Redesigning a nanobody against bacterial arsenate reductase

The target was bacterial arsenate reductase: MRIFYYLSTCQTCKRIIKDLDLNDSIQRIDIKKTPINRDQLNYLYKIEGSYENLINKRAKLFKTPGLRNKALEENDYKKLLLEHYTFLKRPVLAYDNNLFIGNSSNVIIKMKKFLSEQ

The starting nanobody, numbered sequentially along its chain, was: EVQLVESGGGLVQPGGSLTLSCAASGFTYKVGFTAWYRQAPGKKRELVAGIDVLGYTTYMDSVKGRFTISRDNAKNSVYLQMNSLRAEDTAVYYCARQINLDADGPDPTYSWGQGTLVTVSS

The predicted pose of the binder on its target:
């Protein structure tokens, strides 16, 4: 499975896409238009081992009074990831058994190196 | 556009009960965070109860055990069951719902209903 998950309204995602040389074998999914489904989330979890590590903790929905101060568990994070696209960290490159999550410089450098070696 | 319509307010005796309703329209998403606020004359508006996207609830201390917030996603509605009402519960009750769903960034912004008056008096 070779998928690049991004958010079309995210300027950082747009810059990263310009920097990457994604070939035609990699499907690009705009998570706003096509939110991840249960099967896709299960695939990401199988590689990552934690739903919390997939969560965008900057999401405005996460900052409500009920969620802002609540200690959440893995099942809570799973539910959030399926409830709304804003909770997923972006971008995400899933390339077979390799997973690259987020937009930090270190992650993007690793992603570019990985793609150049394929 | 989002609209919120409260109903169910009225005059009730101490110890009585009321159910407030908040019907939302104009959403294309599942029900997000919704809360009830109240404002008594000469007082600041205060959070009474809230229900988040996961269904977790929060209550101000003085209403715990007496008030229950609930949600019906099929009707796009949120309810406040108010039991064992006291004179101090007299206020205009407002429904508020988060409207900035799509972006990262600062604190949530809310849409507000026009309010429904609750009067608890002998």
């Amino acid at each position: 499975m070779r998928i690049f998950y991004y958010l079309s309204t995210c300027q950082t995602c747009k810059r990263i896409i310009k920097d990457l040389d994604l070939n035609d074998s990699i499907q690009r999914i705009d998570i706003k238009k096509t939110p991840i489904n249960r099967d896709q989330l299960n695939y990401l979890y199988k590689i990552e081992g934690s739903y919390e590590n997939l969560i965008n903790k900057r999401a405005k929905l996460f900052k409500t009074p009920g969620l802002r101060n609540k200690a959440l568990e893995e099942n809570d994070y799973k539910k959030l990831l399926l409830e709304h696209y804003t909770f997923l960290k972006r971008p995400v490159l899933a390339y077979d058994n390799n997973l690259f999550i987020g937009n930090s410089s270190n992650v993007i450098i690793k992603m570019k190196k990985f793609l150049s070696e394929q | 556009e989002v609209q919120l319509v409260e109903s169910g307010g009225g005059l009730v005796q101490p110890g009585g009960s009321l159910t407030l309703s908040c019907a939302a329209s104009g959403f294309t998403y599942k029900v997000g965070f919704t809360a009830w606020y109240r404002q008594a004359p000469g007082k600041k508006r205060e959070l009474v109860a809230g229900i988040d996207v996961l269904g977790y609830t929060t209550y101000m201390d003085s209403v715990k055990g007496r008030f229950t917030i609930s949600r019906d996603n099929a009707k796009n509605s949120v309810y406040l069951q108010m039991n064992s009402l006291r004179a101090e519960d007299t206020a205009v009750y407002y429904c508020a719902r988060q409207i900035n769903l799509d972006a990262d960034g600062p604190d949530p912004t809310y849409s507000w209903g026009q309010g429904t008056l609750v009067t608890v008096s002998s």

Every structure and binding outcome here was predicted by computer, not measured.

The first design made the swap Asn100Asp in the binder's CDR3 loop, where Asn100 had no assignable contacts because the starting nanobody could not be placed reliably. The swap was predicted to be helpful, and this design became the template, the best so far and the base for further swaps. Asp100 formed a salt bridge with target Lys60, so the added negative charge probably anchored the loop.

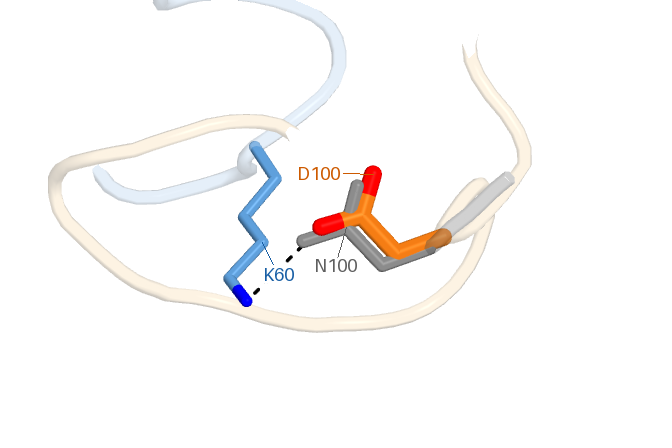
Asn100Asp beside target Lys60, with the old side chain gray, the new one orange and the target blue. The close-ups each come from a single predicted structure, whose polar contacts are dashed; some don't hold up in repeat predictions, and the text doesn't count them.

Next came Phe33Met + Gln98Glu. In CDR1, Phe33 had rested against target Thr64 and Pro65, while Gln98 in CDR3 hydrogen-bonded to the backbone of target Lys60. The pair was predicted to be very harmful, leaving no convincing binding mode. Methionine lacks a flat ring and glutamate cannot donate a hydrogen bond as glutamine does, so either loss could have mattered.

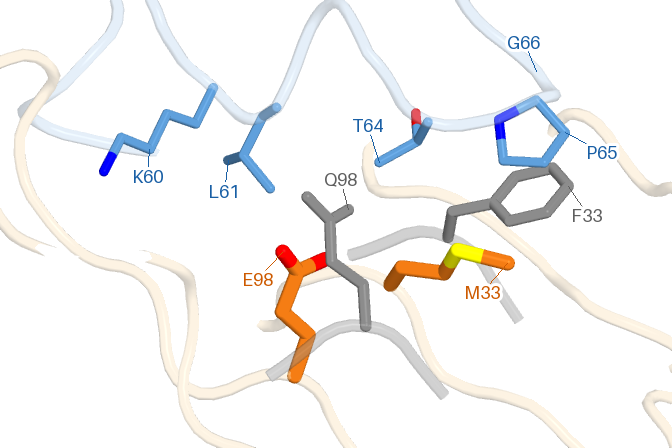
Phe33Met + Gln98Glu near target Lys60, Thr64 and Pro65.

Phe33Gln + Leu54Tyr changed the same ring along with a CDR2 leucine nestled among target Leu67, Asp76, Lys79 and Leu80. This was also predicted to be very harmful, and the binder had no dependable placement. Glutamine may have been too polar, or tyrosine too large.

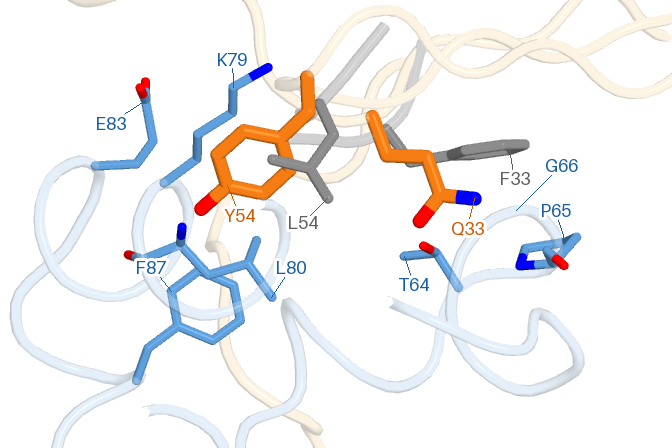
Phe33Gln + Leu54Tyr laid onto the template's pose, near target Thr64, Pro65, Lys79 and Leu80.

Ala103Ser altered a CDR3 residue that touched target Lys60 and shared a backbone-to-backbone hydrogen bond with it. Predicted to be helpful, the swap joined the template. Serine kept the bond but not the packing, so the contacts did not explain the gain.

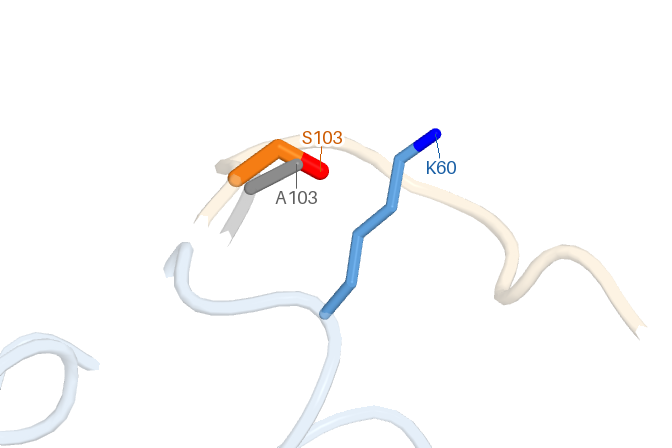
Ala103Ser beside target Lys60.

Ser103Tyr then put a large ring on the residue making that backbone bond. The prediction was that this was harmful, and serine stayed. The bond to target Lys60 survived, but the ring found no partner, perhaps adding bulk for no return.

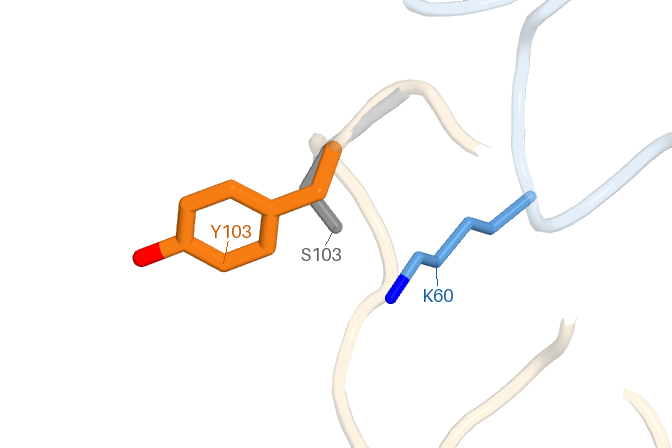
Ser103Tyr beside target Lys60.

In CDR2, Asp52Asn removed the charge from a residue lying against target Leu67. It was predicted to be helpful and was carried forward. Asn52 kept that contact and hydrogen-bonded to the backbone of target Pro65, plausibly because its amide supplied a donor that aspartate lacked. Binder Thr58 also settled onto target Pro65, and binder Pro108 onto target Lys63 and Thr64, while the binder's Leu47 and Tyr56 lost contacts.

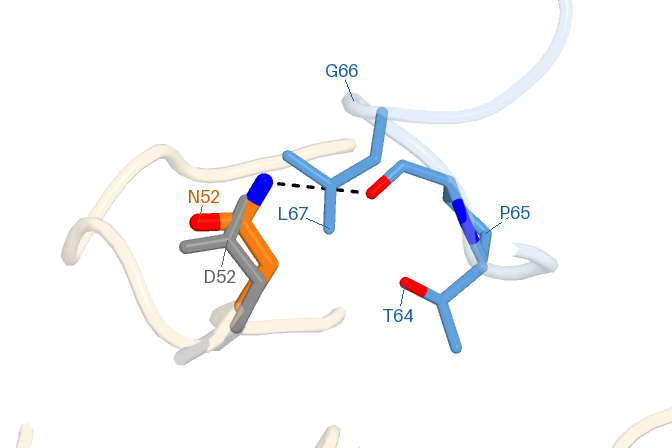
Asp52Asn near target Pro65 and Leu67.

Phe33Val tested the ring over target Thr64 and Pro65 on its own. The swap was predicted to be very harmful, with no reliable complex emerging. Valine is hydrophobic but short and branched, which suggested that this surface needed reach and shape as well as greasiness.

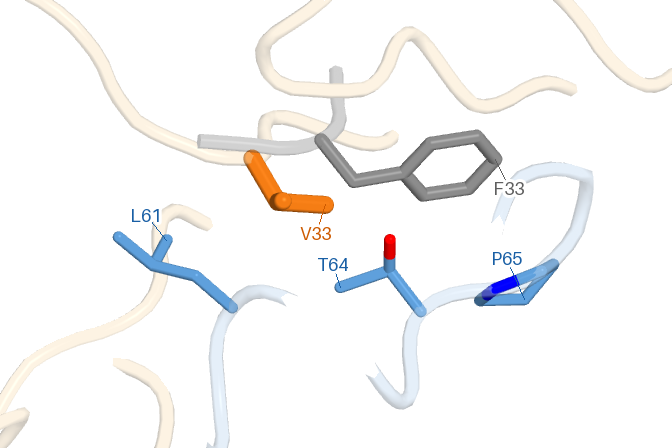
Phe33Val near target Leu61, Thr64 and Pro65.

Asp102Glu + Asp107Glu lengthened two CDR3 acids. Asp102 had touched and hydrogen-bonded to target Tyr85, whereas Asp107 only grazed target Lys60 and Arg68. Together the swaps were predicted to be helpful, and both entered the template. Glu102 stayed against Tyr85 and formed a salt bridge with target Lys32, and Glu107 formed another with Arg68. An extra methylene probably brought each charge within reach.

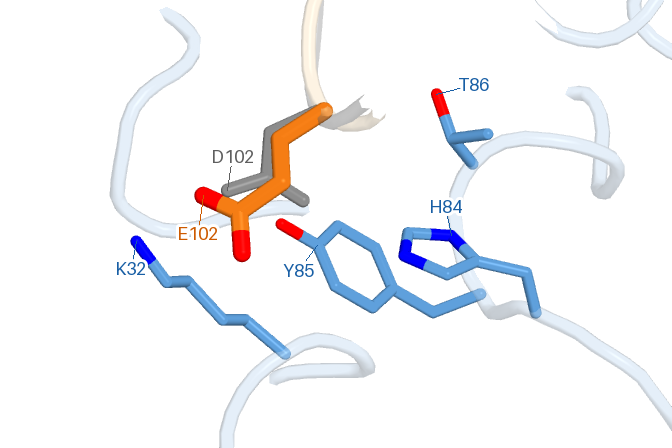
Asp102Glu near target Lys32 and Tyr85.

Glu107Ala removed the acid paired with target Arg68, a change predicted to be harmful. Alanine merely brushed target Lys60 and Lys63, supporting the idea that the salt bridge contributed.

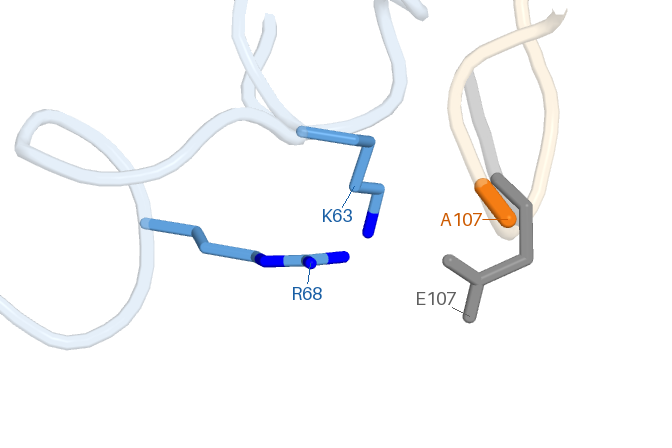
Glu107Ala near target Lys63 and Arg68.

Phe33Ala cut the side chain covering target Thr64 and Pro65 down to a methyl group. That was predicted to be very harmful. Ala33 reached only Thr64, and amid other shifts binder Val53 and Leu54 lost touch with target Glu83 and Leu67, respectively. The ring may therefore have helped seat CDR2 as well.

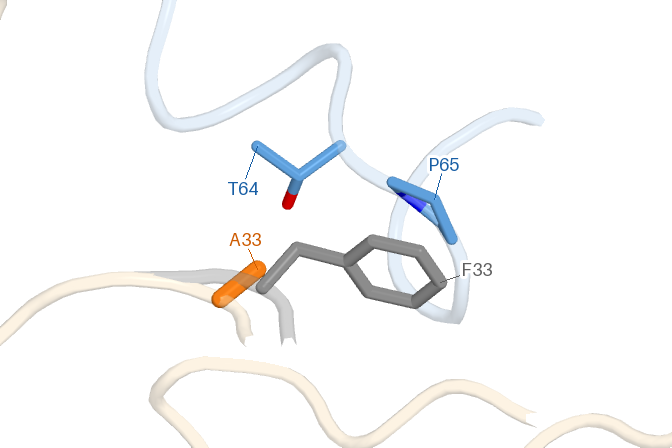
Phe33Ala beside target Thr64 and Pro65.

Glu102Asp + Pro108Asp shortened the acid at target Lys32 and Tyr85 and replaced the proline against target Lys63 and Thr64. The combination was predicted to be strongly harmful. Asp102 kept the salt bridge and hydrogen-bonded to target Thr9 and Tyr85, but Asp108 hardly met the target and CDR2 lost some packing. Removing the proline seemed the likelier cause, though it was not tested alone.

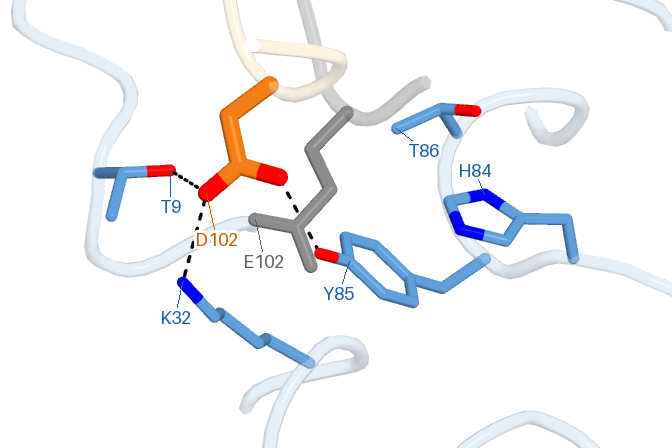
Glu102Asp near target Thr9, Lys32 and Tyr85.

In Leu101Pro + Ser103Arg, the old leucine had leaned on target Leu61 and the serine had bonded to the backbone of target Lys60. A very harmful effect was predicted. Pro101 lay against target His84 instead, Arg103 retained a backbone hydrogen bond, and binder Thr109 lost its bond to Lys60. Proline may have distorted the loop, or arginine may have been repelled by the lysine.

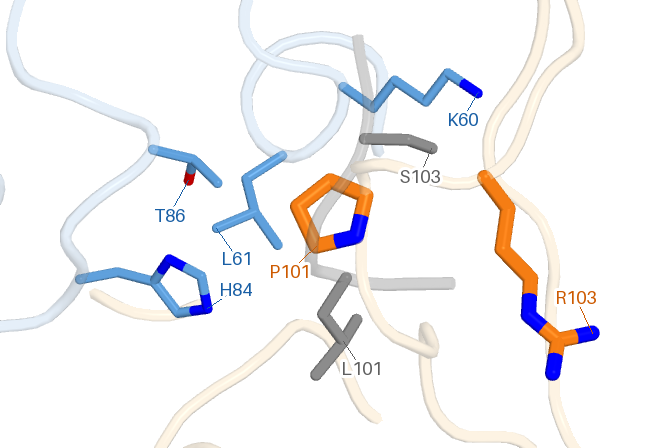
Leu101Pro + Ser103Arg near target Lys60, Leu61 and His84.

Glu107Ile exchanged the partner of target Arg68 for a branched hydrophobic residue, and was predicted to be very harmful. The salt bridge vanished, and binder Thr58 and Pro108 slipped off target Pro65 and Thor64, respectively. That wider disturbance might explain why isoleucine fared worse than alanine.

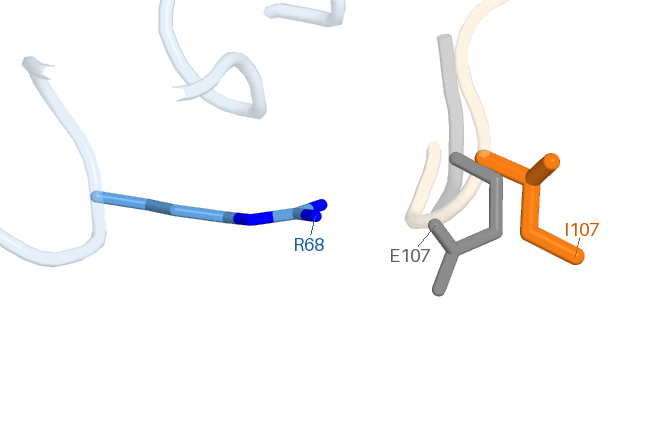
Glu107Ile beside target Arg68.

Phe33Trp + Glu102Gln enlarged the ring on target Thr64 and Pro65 and neutralized the acid paired with target Lys32. These swaps were predicted to be harmful. Trp33 kept the ring's contacts and added target Gly66, while Gln102 stayed on target Tyr85 without the salt bridge. The cost could have come from the missing charge or from the larger ring nudging CDR2, whose contacts shifted.

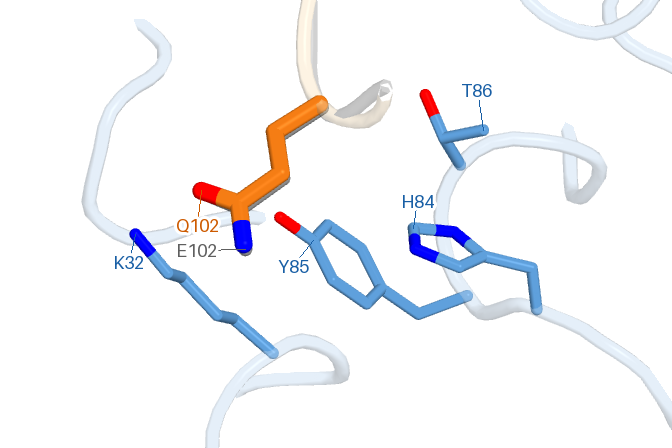
Glu102Gln near target Lys32 and Tyr85.

Asp100Asn + Glu107Asp returned the salt-bridge partners of target Lys60 and Arg68 to their starting identities. The reversal was predicted to be very harmful, and the binder lost its well-defined position. Earlier templates had docked with Asp107, so the missing charge at position 100 was the stronger suspect.

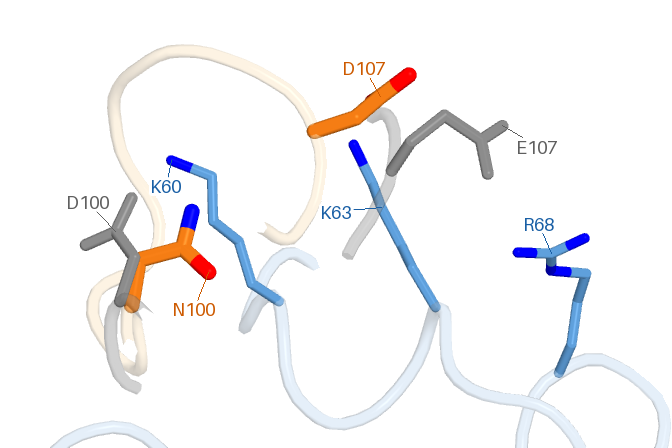
Asp100Asn + Glu107Asp near target Lys60, Lys63 and Arg68.

Phe33Gln + Pro108Arg replaced two rings that between them covered target Lys63, Thor64 and Pro65. Predicted to be severely harmful, the swaps left no trustworthy pose. Both traded nonpolar packing for flexible polar chains, and arginine may also have been unwelcome beside Lys63.

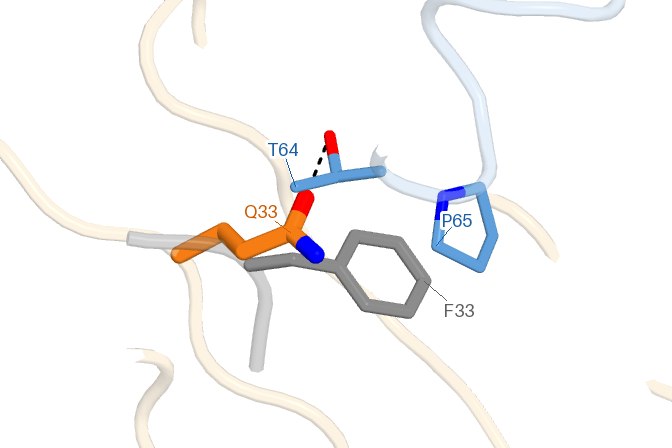
Phe33Gln beside target Thor64 and Pro65.

Leu101Phe + Pro106Arg changed the leucine on target Leu61 and a proline whose backbone hydrogen-bonded to target Arg68. The prediction marked this as very harmful. Phe101 touched target Leu61 and His84, but Arg106 lost the bond to Arg68, and binder Ser103 lost its backbone bond to target Lys60. Trading a rigid proline for a positive charge may have unsettled the loop, although the larger Phe101 could have shared the blame.

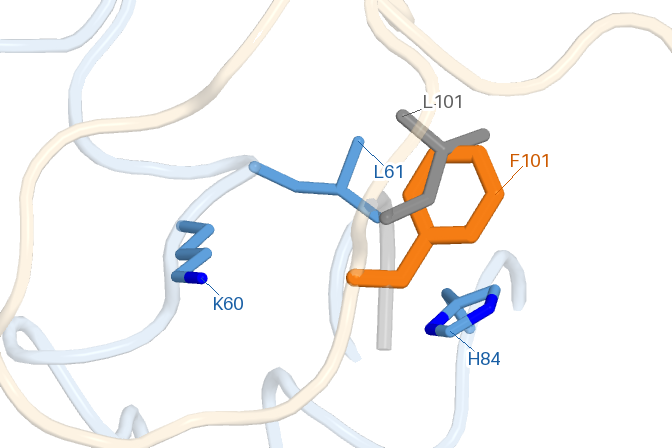
Leu101Phe near target Lys60, Leu61 and His84.

Tyr29Arg + Asn52Pro altered a CDR1 tyrosine that skimmed target His84 and the asparagine that engaged target Pro65 and Leu67. The pair was predicted to be harmful. Arg29 made no lasting contact, and Pro52 sat against target Gly66. Proline cannot donate the hydrogen bond that asparagine made, a plausible but unisolated cause.

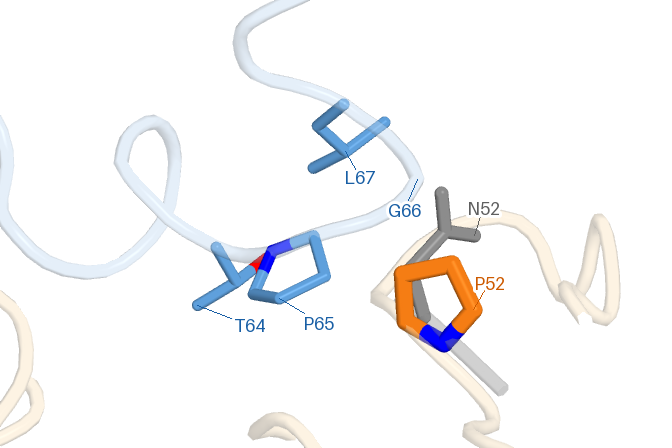
Asn52Pro near target Pro65, Gly66 and Leu67.

Leu54Val + Pro108Glu shortened the leucine among target Leu67, Asp76, Lys79 and Leu80 and replaced the proline on target Lys63 and Thor64. This was predicted to be very harmful, with no credible docking. Valine may have underfilled its site, or glutamate may have lacked proline's fit and stiffness.

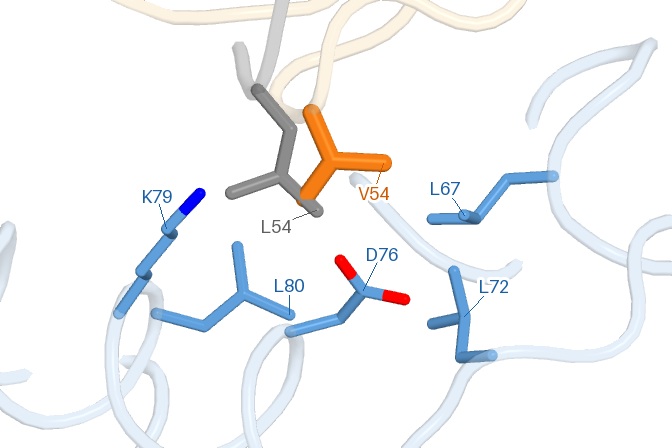
Leu54Val among target Leu67, Asp76, Lys79 and Leu80.

The best design overall carried Asp52Asn + Asn100Asp + Asp102Glu + Ala103Ser + Asp107Glu. Relative to the start, these swaps were predicted to be very helpful, and they gave a confidently modelled interface.

Its sequence was: EVQLVESGGGLVQPGGSLTLSCAASGFTYKVGFTAWYRQAPGKKRELVAGINVLGYTTYMDSVKGRFTISRDNAKNSVYLQMNSLRAEDTAVYYCARQIDLESDGPEPTYSWGQGTLVTVSS

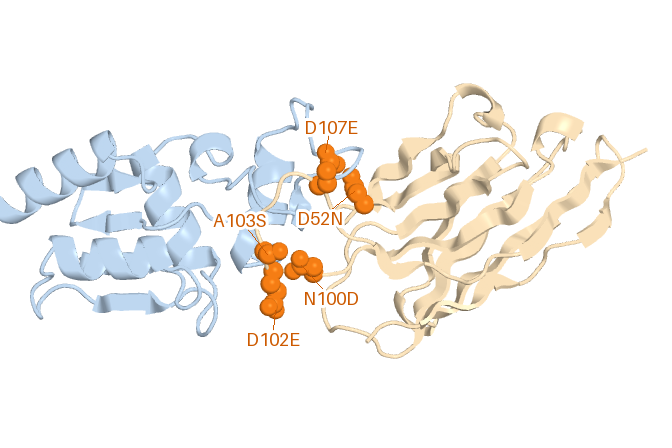
The final complex, with the target pale blue, the binder pale orange and the side chains that differ from the start as orange spheres.

Against this target, the predictions favored an acidic CDR3 matched to a positively charged surface. The binder's Asp100, Glu102, Asp104 and Glu107 paired with the target's Lys60, Lys32, Arg90 and Arg68, respectively, although Asp104 was never varied. Length appeared to matter too, since glutamate at binder position 107 made a salt bridge that aspartate did not. At position 103, small polar serine was preferred to alanine or tyrosine.

The predictions also favored close packing along the target's loop from Lys63 to Leu67. On the binder, that meant phenylalanine at 33 and a hydrogen-bond donor, asparagine, at 52. Leucines at 54 and 101 and prolines at 106 and 108 looked worth keeping, on the evidence of paired swaps only. The changes to avoid were removing the ring at 33, neutralizing the paired acids and, less certainly, adding arginine to CDR3 or placing acids where Pro108 supplied the packing.